User: The target is a putative acetyltransferase, possibly just one domain of it.

Target sequence: MEVIHDKVNNRFVINIDGLDSFVEYSLNEKEMNLYHTYTPPQLRGKGLAEKVVLSAIEYAKENSLKVIPSCSYVAVFMQRHPEYSELLK

Starting nanobody, numbered sequentially along the chain: EVQLVESGGGLVQAGGFLRLSCELRGSTSDNDSVAWFRQAPGKEREFVAGMDETTHLREFVKGRFTISRDNAKSTVYLQMSSLKPEDTAIYFCARQVLLNSGNGVYLRIYWGRGTQVTVSS

Backbone model:
């Protein structure tokens, strides 16, 4: 399953059987604000939220962006992955 | 106020050992994670090792370094073995603290001032 960077809708998304698991962001200067994550109930327990968030964070790293973890899932993810802590403001 | 105090750096010959300490002061959070980073002259700061409070100890960097935590002493350690001249750098500890406010969750990072490690051949 591949994560798609949907730049039109400002999100990283995985589609499975017509259902989307995603993280949404906004960009301001050099900051990527990850403000909303969603995984449909039918797709839960498959690690999809982790995959879309990881892709967003790797994109931020590659593009010298700071990450603002505005939703609780992303904040917990950042705490569980201290290797990305320097991306925090 | 959260403060991180590194110690244990110094000059050591190649093949030697050092244990770095990071004392975690002023924190009441149960939701933190701690990591060690290093920065050599002319290079970007890079991740060395890290752990969170509630999950697995993660060992990183070719099996020569390990990270551990002593909660009774509020201290995180970086045990370095088989040191090489390429390990020469300033070593920083960093702590993520999850803060709650009435309207949101804030994740804040705190950095120590760093401790110099110099490995001579």
């Amino acid at each position: 399953m591949e994560v798609i960077h949907d730049k039109v809708n400002n999100r990283f998304v995985i589609n499975i059987d017509g259902l989307d698991s995603f993280v949404e962001y906004s960009l301001n200067e050099k900051e990527m604000n990850l403000y909303h994550t969603y995984t449909p109930p039918q797709l839960r327990g498959k690690g999809l939220a982790e995959k879309v968030v990881l892709s967003a964070i790797e994109y931020a790293k590659e593009n010298s962006l700071k990450v603002i973890p505005s939703c609780s899932y992303v904040a917990v993810f950042m705490q569980r992955h201290p290797e990305y802590s320097e991306l925090l403001k | 106020e959260v403060q991180l105090v590194e110690s244990g750096g110094g000059l050591v010959q190649a093949g030697g050992f050092l244990r770095l300490s990071c004392e975690l002061r002023g924190s009441t959070s149960d939701n933190d994670s701690v990591a060690w980073f290093r920065q050599a002259p002319g290079k970007e700061r890079e991740f060395v090792a890290g752990m969170d409070e509630t999950t697995h100890l993660r060992e990183f960097v070719k099996g020569r370094f390990t990270i551990s935590r002593d909660n009774a002493k509020s201290t995180v350690y970086l045990q370095m073995s088989s040191l090489k001249p390429e390990d020469t750098a300033i070593y920083f500890c960093a702590r993520q603290v999850l803060l709650n406010s009435g309207n949101g969750v804030y994740l804040r990072i705190y950095w120590g001032r760093g401790t110099q490690v110099t490995v001579s051949s």

Expert: All structures and binding effects here are plausible estimates from computation, not measurements.

User: What does R58D do in the binder's CDR2?

Expert: It causes a large predicted loss, so the starting design remains the template. R58 only grazes the target's R80, yet the variant has no reliable placement. The target's acidic E83 and E86 may disfavor an added negative charge.

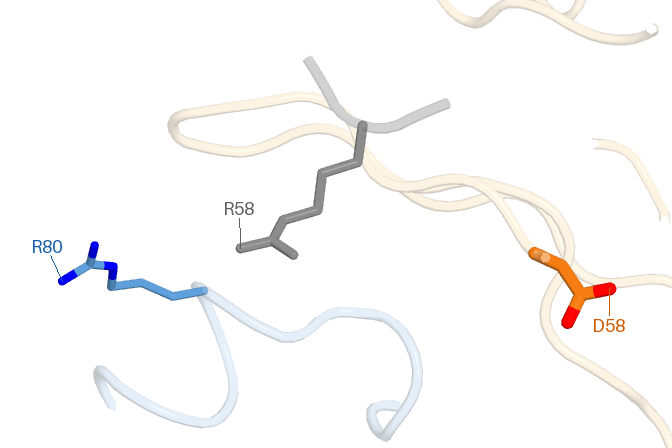
R58D is overlaid on the earlier pose near R80, with the old side chain gray, the new one orange and target residues blue. Only one of the repeated predictions is pictured each time, with dashes for its possible hydrogen bonds; a bond that most other predictions lack is treated as absent in the text.

User: What about N31T/D52T/Q96I?

Expert: Predicted binding is essentially unchanged, and the template stays. In CDR1, T31 keeps the backbone hydrogen bond to the target's Q79, while T52 in CDR2 settles against R80 and P82. In CDR3, I96 rests on Q79 and P82 but loses glutamine's hydrogen bonds to the target backbone. With other contacts shifting too, gains and losses may cancel.

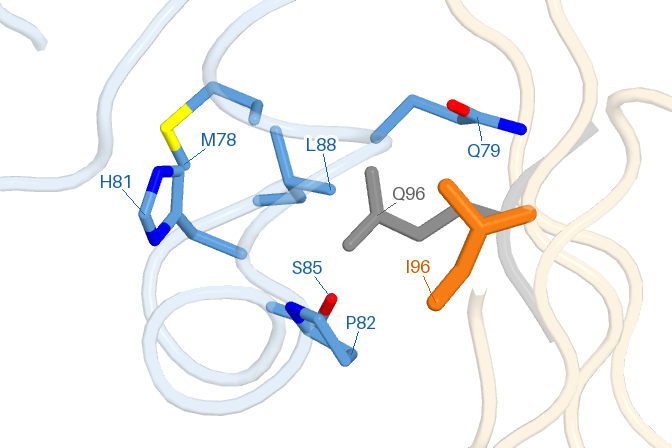
Q96I is shown with target residues M78, Q79, P82, S85 and L88.

User: And D32E in CDR1?

Expert: This is predicted to be damaging and is dropped. D32 only brushes the target's Q79, and lengthening it without changing its charge leaves the binding position uncertain. The contacts do not explain why.

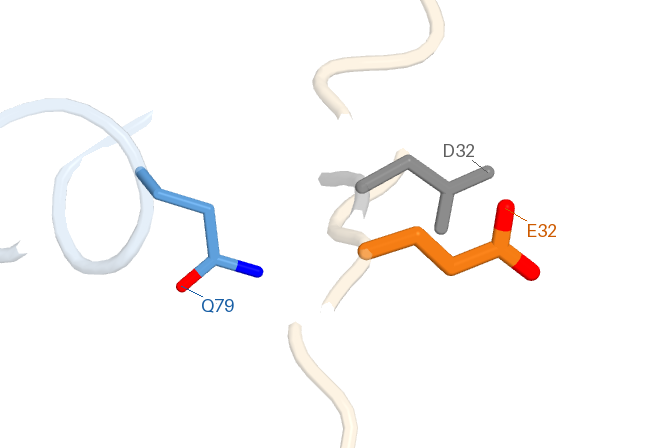
D32E is shown beside the target's Q79.

User: How does T55S/Q96S/L107W fare?

Expert: The modelled interface deteriorates sharply, with no dependable pose, so none is kept. T55 has no consistent contact, but Q96 hydrogen-bonds to the target's M78 and Q79 backbone, and CDR3's L107 nestles among P69, A75, M78, Q79 and L88. Serine may be too short or tryptophan too bulky.

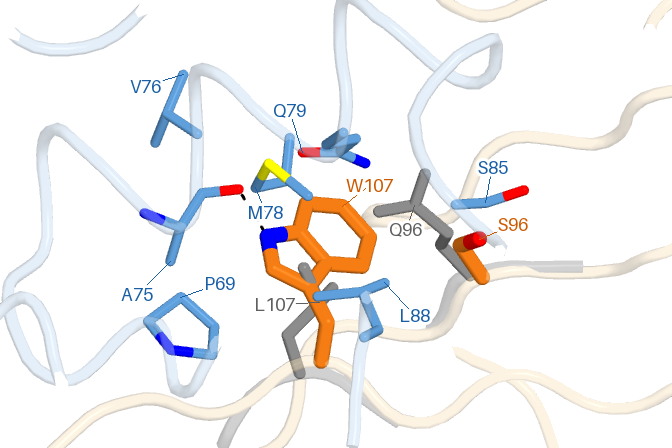
L107W and Q96S are shown with target residues including P69, M78, Q79 and L88.

User: What happens with S33Y/G50R?

Expert: Predicted binding is greatly reduced, and the pair is discarded. S33 in CDR1 hydrogen-bonds to the backbone of the target's Q79, and G50 in CDR2 skims P82. Large side chains at these small positions may crowd the target, which would explain the lack of a credible complex.

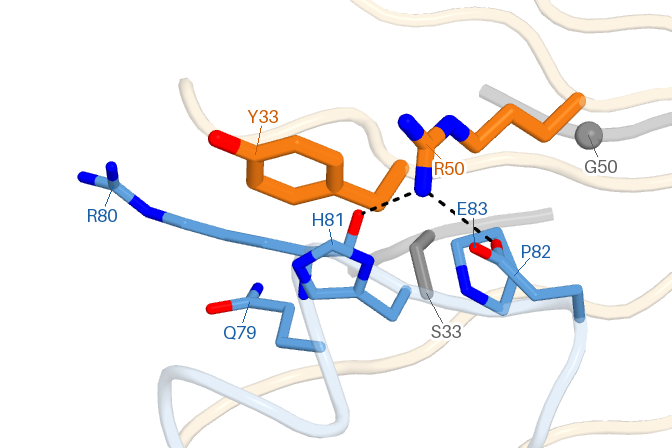
S33Y and G50R are shown against target residues Q79 through E83.

User: And S33D/R58Y?

Expert: This is a large predicted loss, without a trustworthy pose, so the template stands. Aspartate cannot ordinarily donate a hydrogen bond to the target's Q79 backbone as serine can, and tyrosine removes the positive charge at binder position 58. Either could contribute.

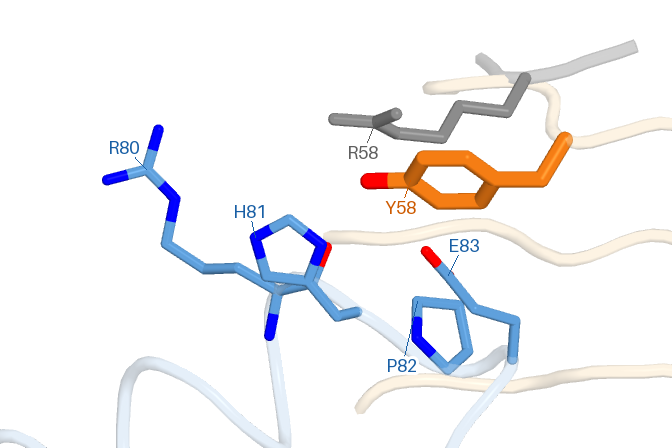
R58Y is overlaid on the earlier pose near target residues R80 through E83.

User: What does L98F/L107F do in CDR3?

Expert: It is predicted to be severely damaging and is not kept. L98 lightly touches the target's A75 and Q79, while L107 fills the mostly hydrophobic patch around M78. The variant cannot be placed reliably, perhaps because rigid rings fit less well than leucines.

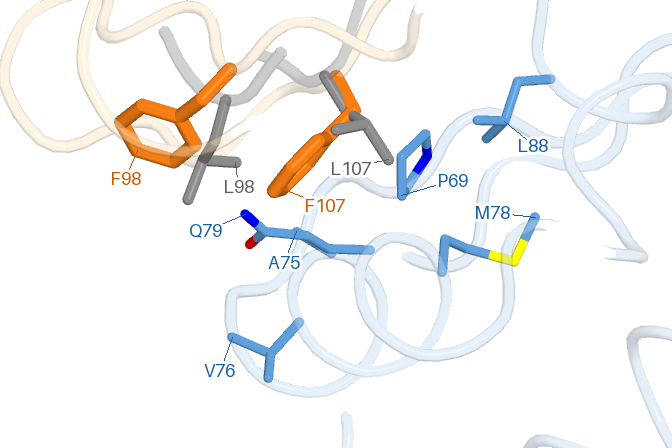
L98F and L107F are shown with target residues including A75, M78, Q79 and L88.

User: How about V105L, also in CDR3?

Expert: It is predicted to be advantageous and becomes the template. V105 grazes the target's P69 and A75, whereas L105 grazes only P69. These faint contacts do not account for the gain.

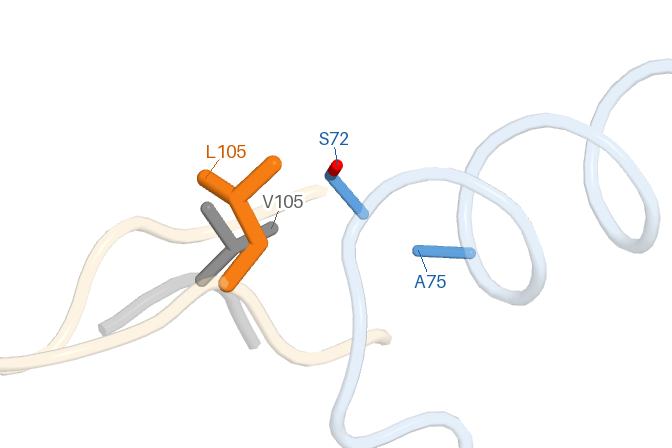
V105L is shown near the target's S72 and A75.

User: What comes of D52S/H56Y/Q96L?

Expert: The modelled interface improves, and all three enter the template. Unlike the loosely touching aspartate, S52 hydrogen-bonds to the backbone of the target's R80. CDR2's Y56 lies against E83, where histidine met P82. L96 trades glutamine's bonds to the target backbone for a bond from its own backbone to Q79, and covers Q79, P82 and S85.

Elsewhere, the binder's R58 gains a salt bridge to E86 and L98 meets A75, while I109 leaves S85 and W111 leaves E86. A closer overall fit may be responsible, but no mutation is isolated.

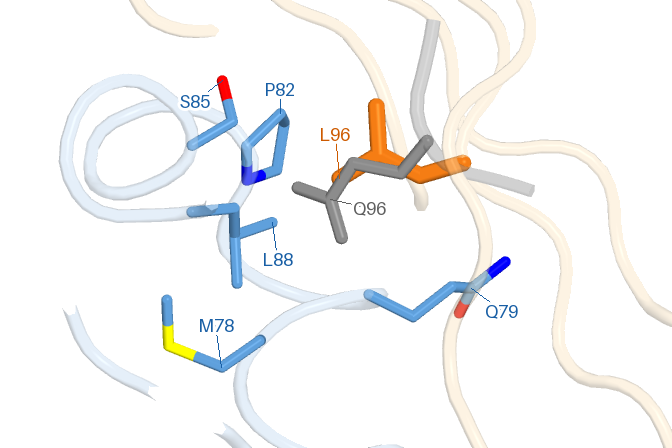
Q96L is shown with target residues M78, Q79, P82, S85 and L88.

User: And L98K?

Expert: Predicted binding is sharply reduced, so leucine stays. In the template, L98 rests on the target's A75, V76 and Q79. Lysine gives no convincing pose, probably because burying a charge against this largely nonpolar surface is costly.

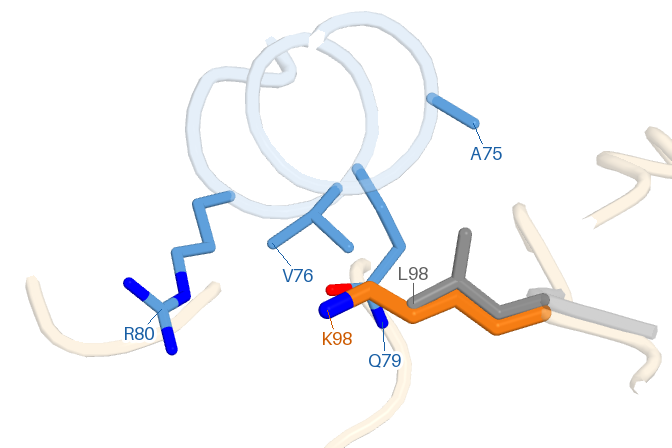
L98K is overlaid on the earlier pose beside the target's A75, V76, Q79 and R80.

User: What about S33N/S52D?

Expert: The pair brings a large predicted loss and is dropped. It replaces the serines that hydrogen-bond to the target's Q79 and R80 backbone, leaving the pose unresolved. Earlier templates accommodate D52, so N33 may be the greater problem, though the surroundings have changed.

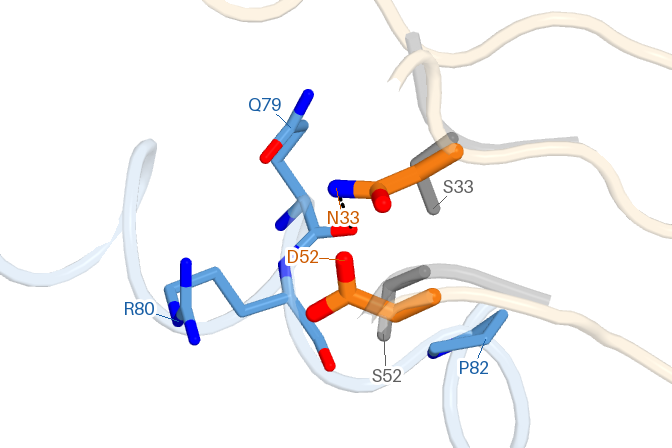
S33N and S52D are shown with the target's Q79, R80 and P82.

User: How does R58K/I109R turn out?

Expert: Predicted binding is improved, making this the template. In CDR3, R109 retains isoleucine's contact with the target's L88 and adds hydrogen bonds to the backbone of S85, L88 and K89. K58 loses the E86 salt bridge here and approaches the target's like-charged K61. The contacts point to R109 as the likelier contributor, since arginine suits exposed carbonyls at a helix end, but it is not tested alone.

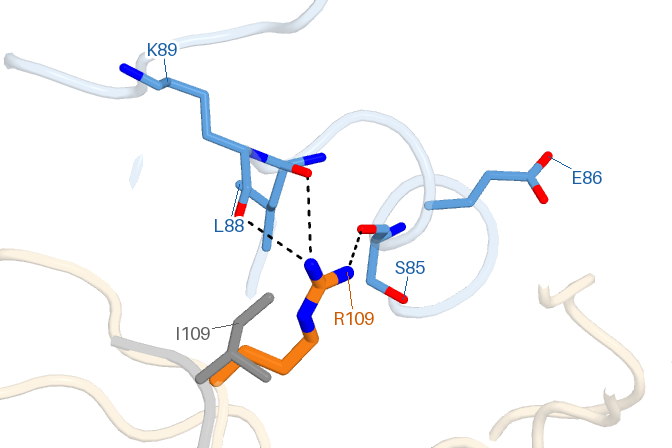
I109R is shown with the target's S85, E86, L88 and K89.

User: And D30S/V34Y/V97A?

Expert: These are predicted to be tolerated, without a clear gain, and the template stays. Binder positions 30 in CDR1 and 97 in CDR3 make no lasting contact before or after. Y34, like valine, only skims the target's P82.

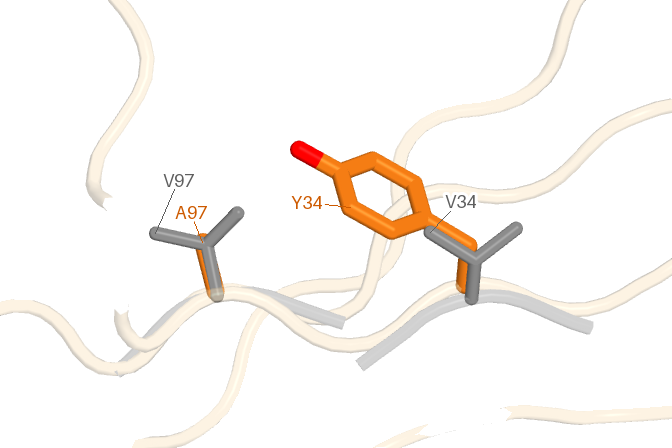
V34Y and V97A are shown, with no target residue close enough to draw.

User: What does S33A/L99E do?

Expert: Predicted binding is about unchanged, so neither is adopted. A33 loses the hydrogen bond to the target's Q79 but sits against Q79 and P82. CDR3 position 99 stays clear of the target, which probably lets it accept a charge.

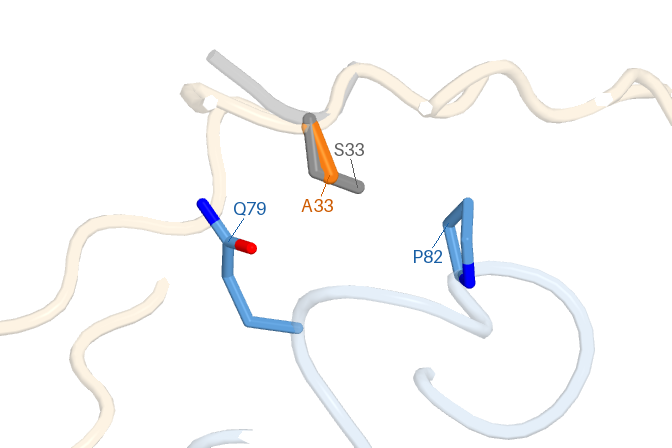
S33A is shown with the target's Q79 and P82.

User: How about L96T/L107Y?

Expert: The modelled interface deteriorates badly, and both leucines stay. L96 covers the target's Q79, P82 and S85, and L107 occupies the patch around M78. Threonine offers less nonpolar surface and tyrosine adds bulk and a hydroxyl, so either might explain why no reliable pose emerges.

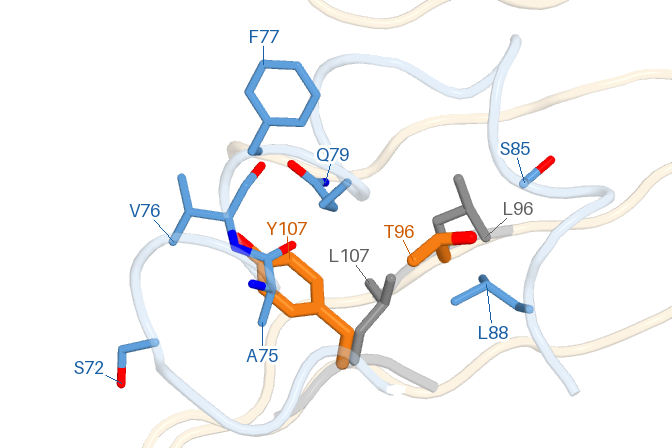
L96T and L107Y are overlaid on the earlier pose near target residues including A75, Q79, S85 and L88.

User: And S33A alone?

Expert: It is predicted to be tolerated, with no real change, so the template keeps serine. Alanine still touches the target's Q79 without the hydrogen bond. This suggests that smallness matters more than the hydroxyl, consistent with the losses in variants carrying tyrosine, aspartate or asparagine here.

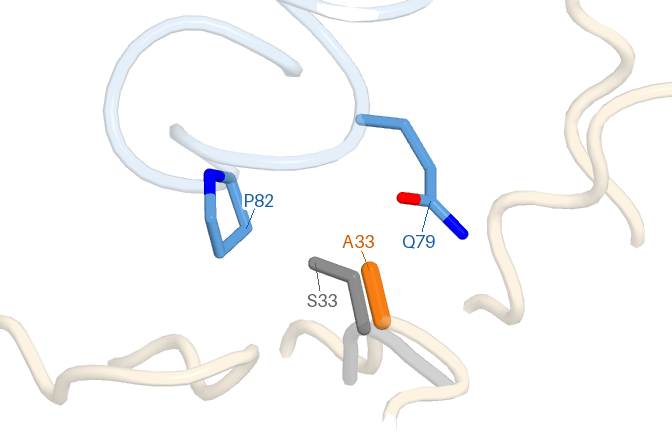
S33A is shown beside the target's Q79 and P82.

User: What happens with L96V/L98F/Y106H?

Expert: The combination is predicted to be very damaging and is discarded, with no credible placement. In CDR3, Y106 only brushes the target's A75, so the leucines are likelier causes. Valine may fall short of P82 and S85, and phenylalanine may crowd A75 and V76.

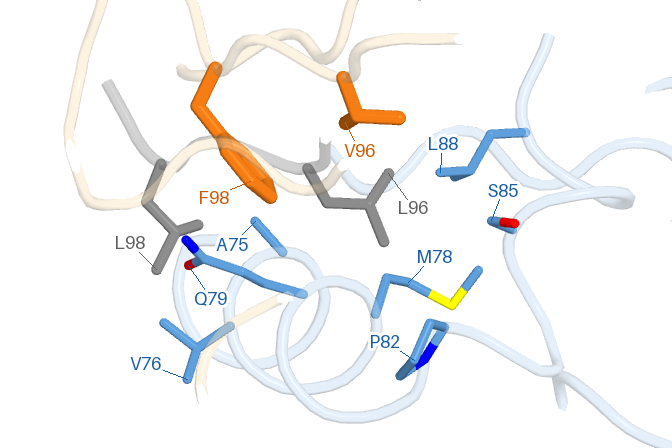
L96V and L98F are shown with target residues including A75, V76, Q79, P82 and S85.

User: And N31T/V97A?

Expert: This is a predicted gain and becomes the template. T31 loses the backbone hydrogen bond to the target's Q79, while A97 comes into faint contact with it. That hardly explains the improvement, and both mutations appear earlier in neutral combinations. An indirect effect on loop shape is possible.

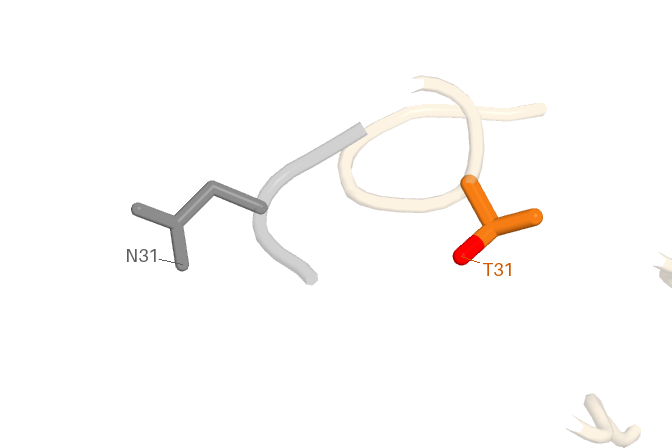
N31T is shown with the old binder overlaid on the new pose and no target residue close enough to draw.

User: Which design is best overall, and what does this target want from a binder?

Expert: The best carries N31T/D52S/H56Y/R58K/Q96L/V97A/V105L/I109R, with a confidently modelled interface and predicted binding far better than at the start.

Final sequence: EVQLVESGGGLVQAGGFLRLSCELRGSTSDTDSVAWFRQAPGKEREFVAGMSETTYLKEFVKGRFTISRDNAKSTVYLQMSSLKPEDTAIYFCARLALLNSGNGLYLRRYWGRGTQVTVSS

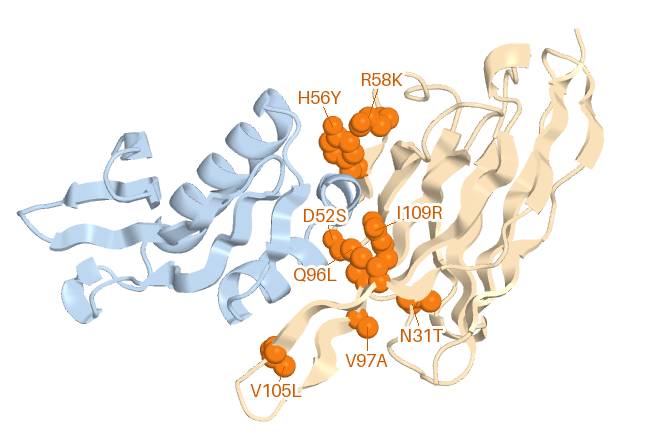
The final complex shows the target pale blue, the binder pale orange and the mutated side chains as orange spheres.

The predictions favor aliphatic CDR3 side chains against the target's C-terminal helices and adjoining residues: L96 over Q79 and P82, L98 over A75 and V76, and L107 among P69, M78 and L88. L105 is also favored, and its backbone bonds to the target's S72 in the final model. The binder's framework residues F37 and F47 together cover P82, E83, S85 and E86.

Around this core, the predictions favor serine or alanine at binder position 33, S52 bonding to the target's R80 backbone, Y56 against E83, and R109 reaching the backbone at the target's end. Position 58 appears to need a positive charge, and K58 pairs with the target's E86 in the final model.

They disfavor E32, D58 and K98 in the binder, each tested alone. With less certainty, because the mutations come in combinations, they also argue against larger residues at 33 and 50, shorter ones at 96, and aromatic rings at 98 and 107.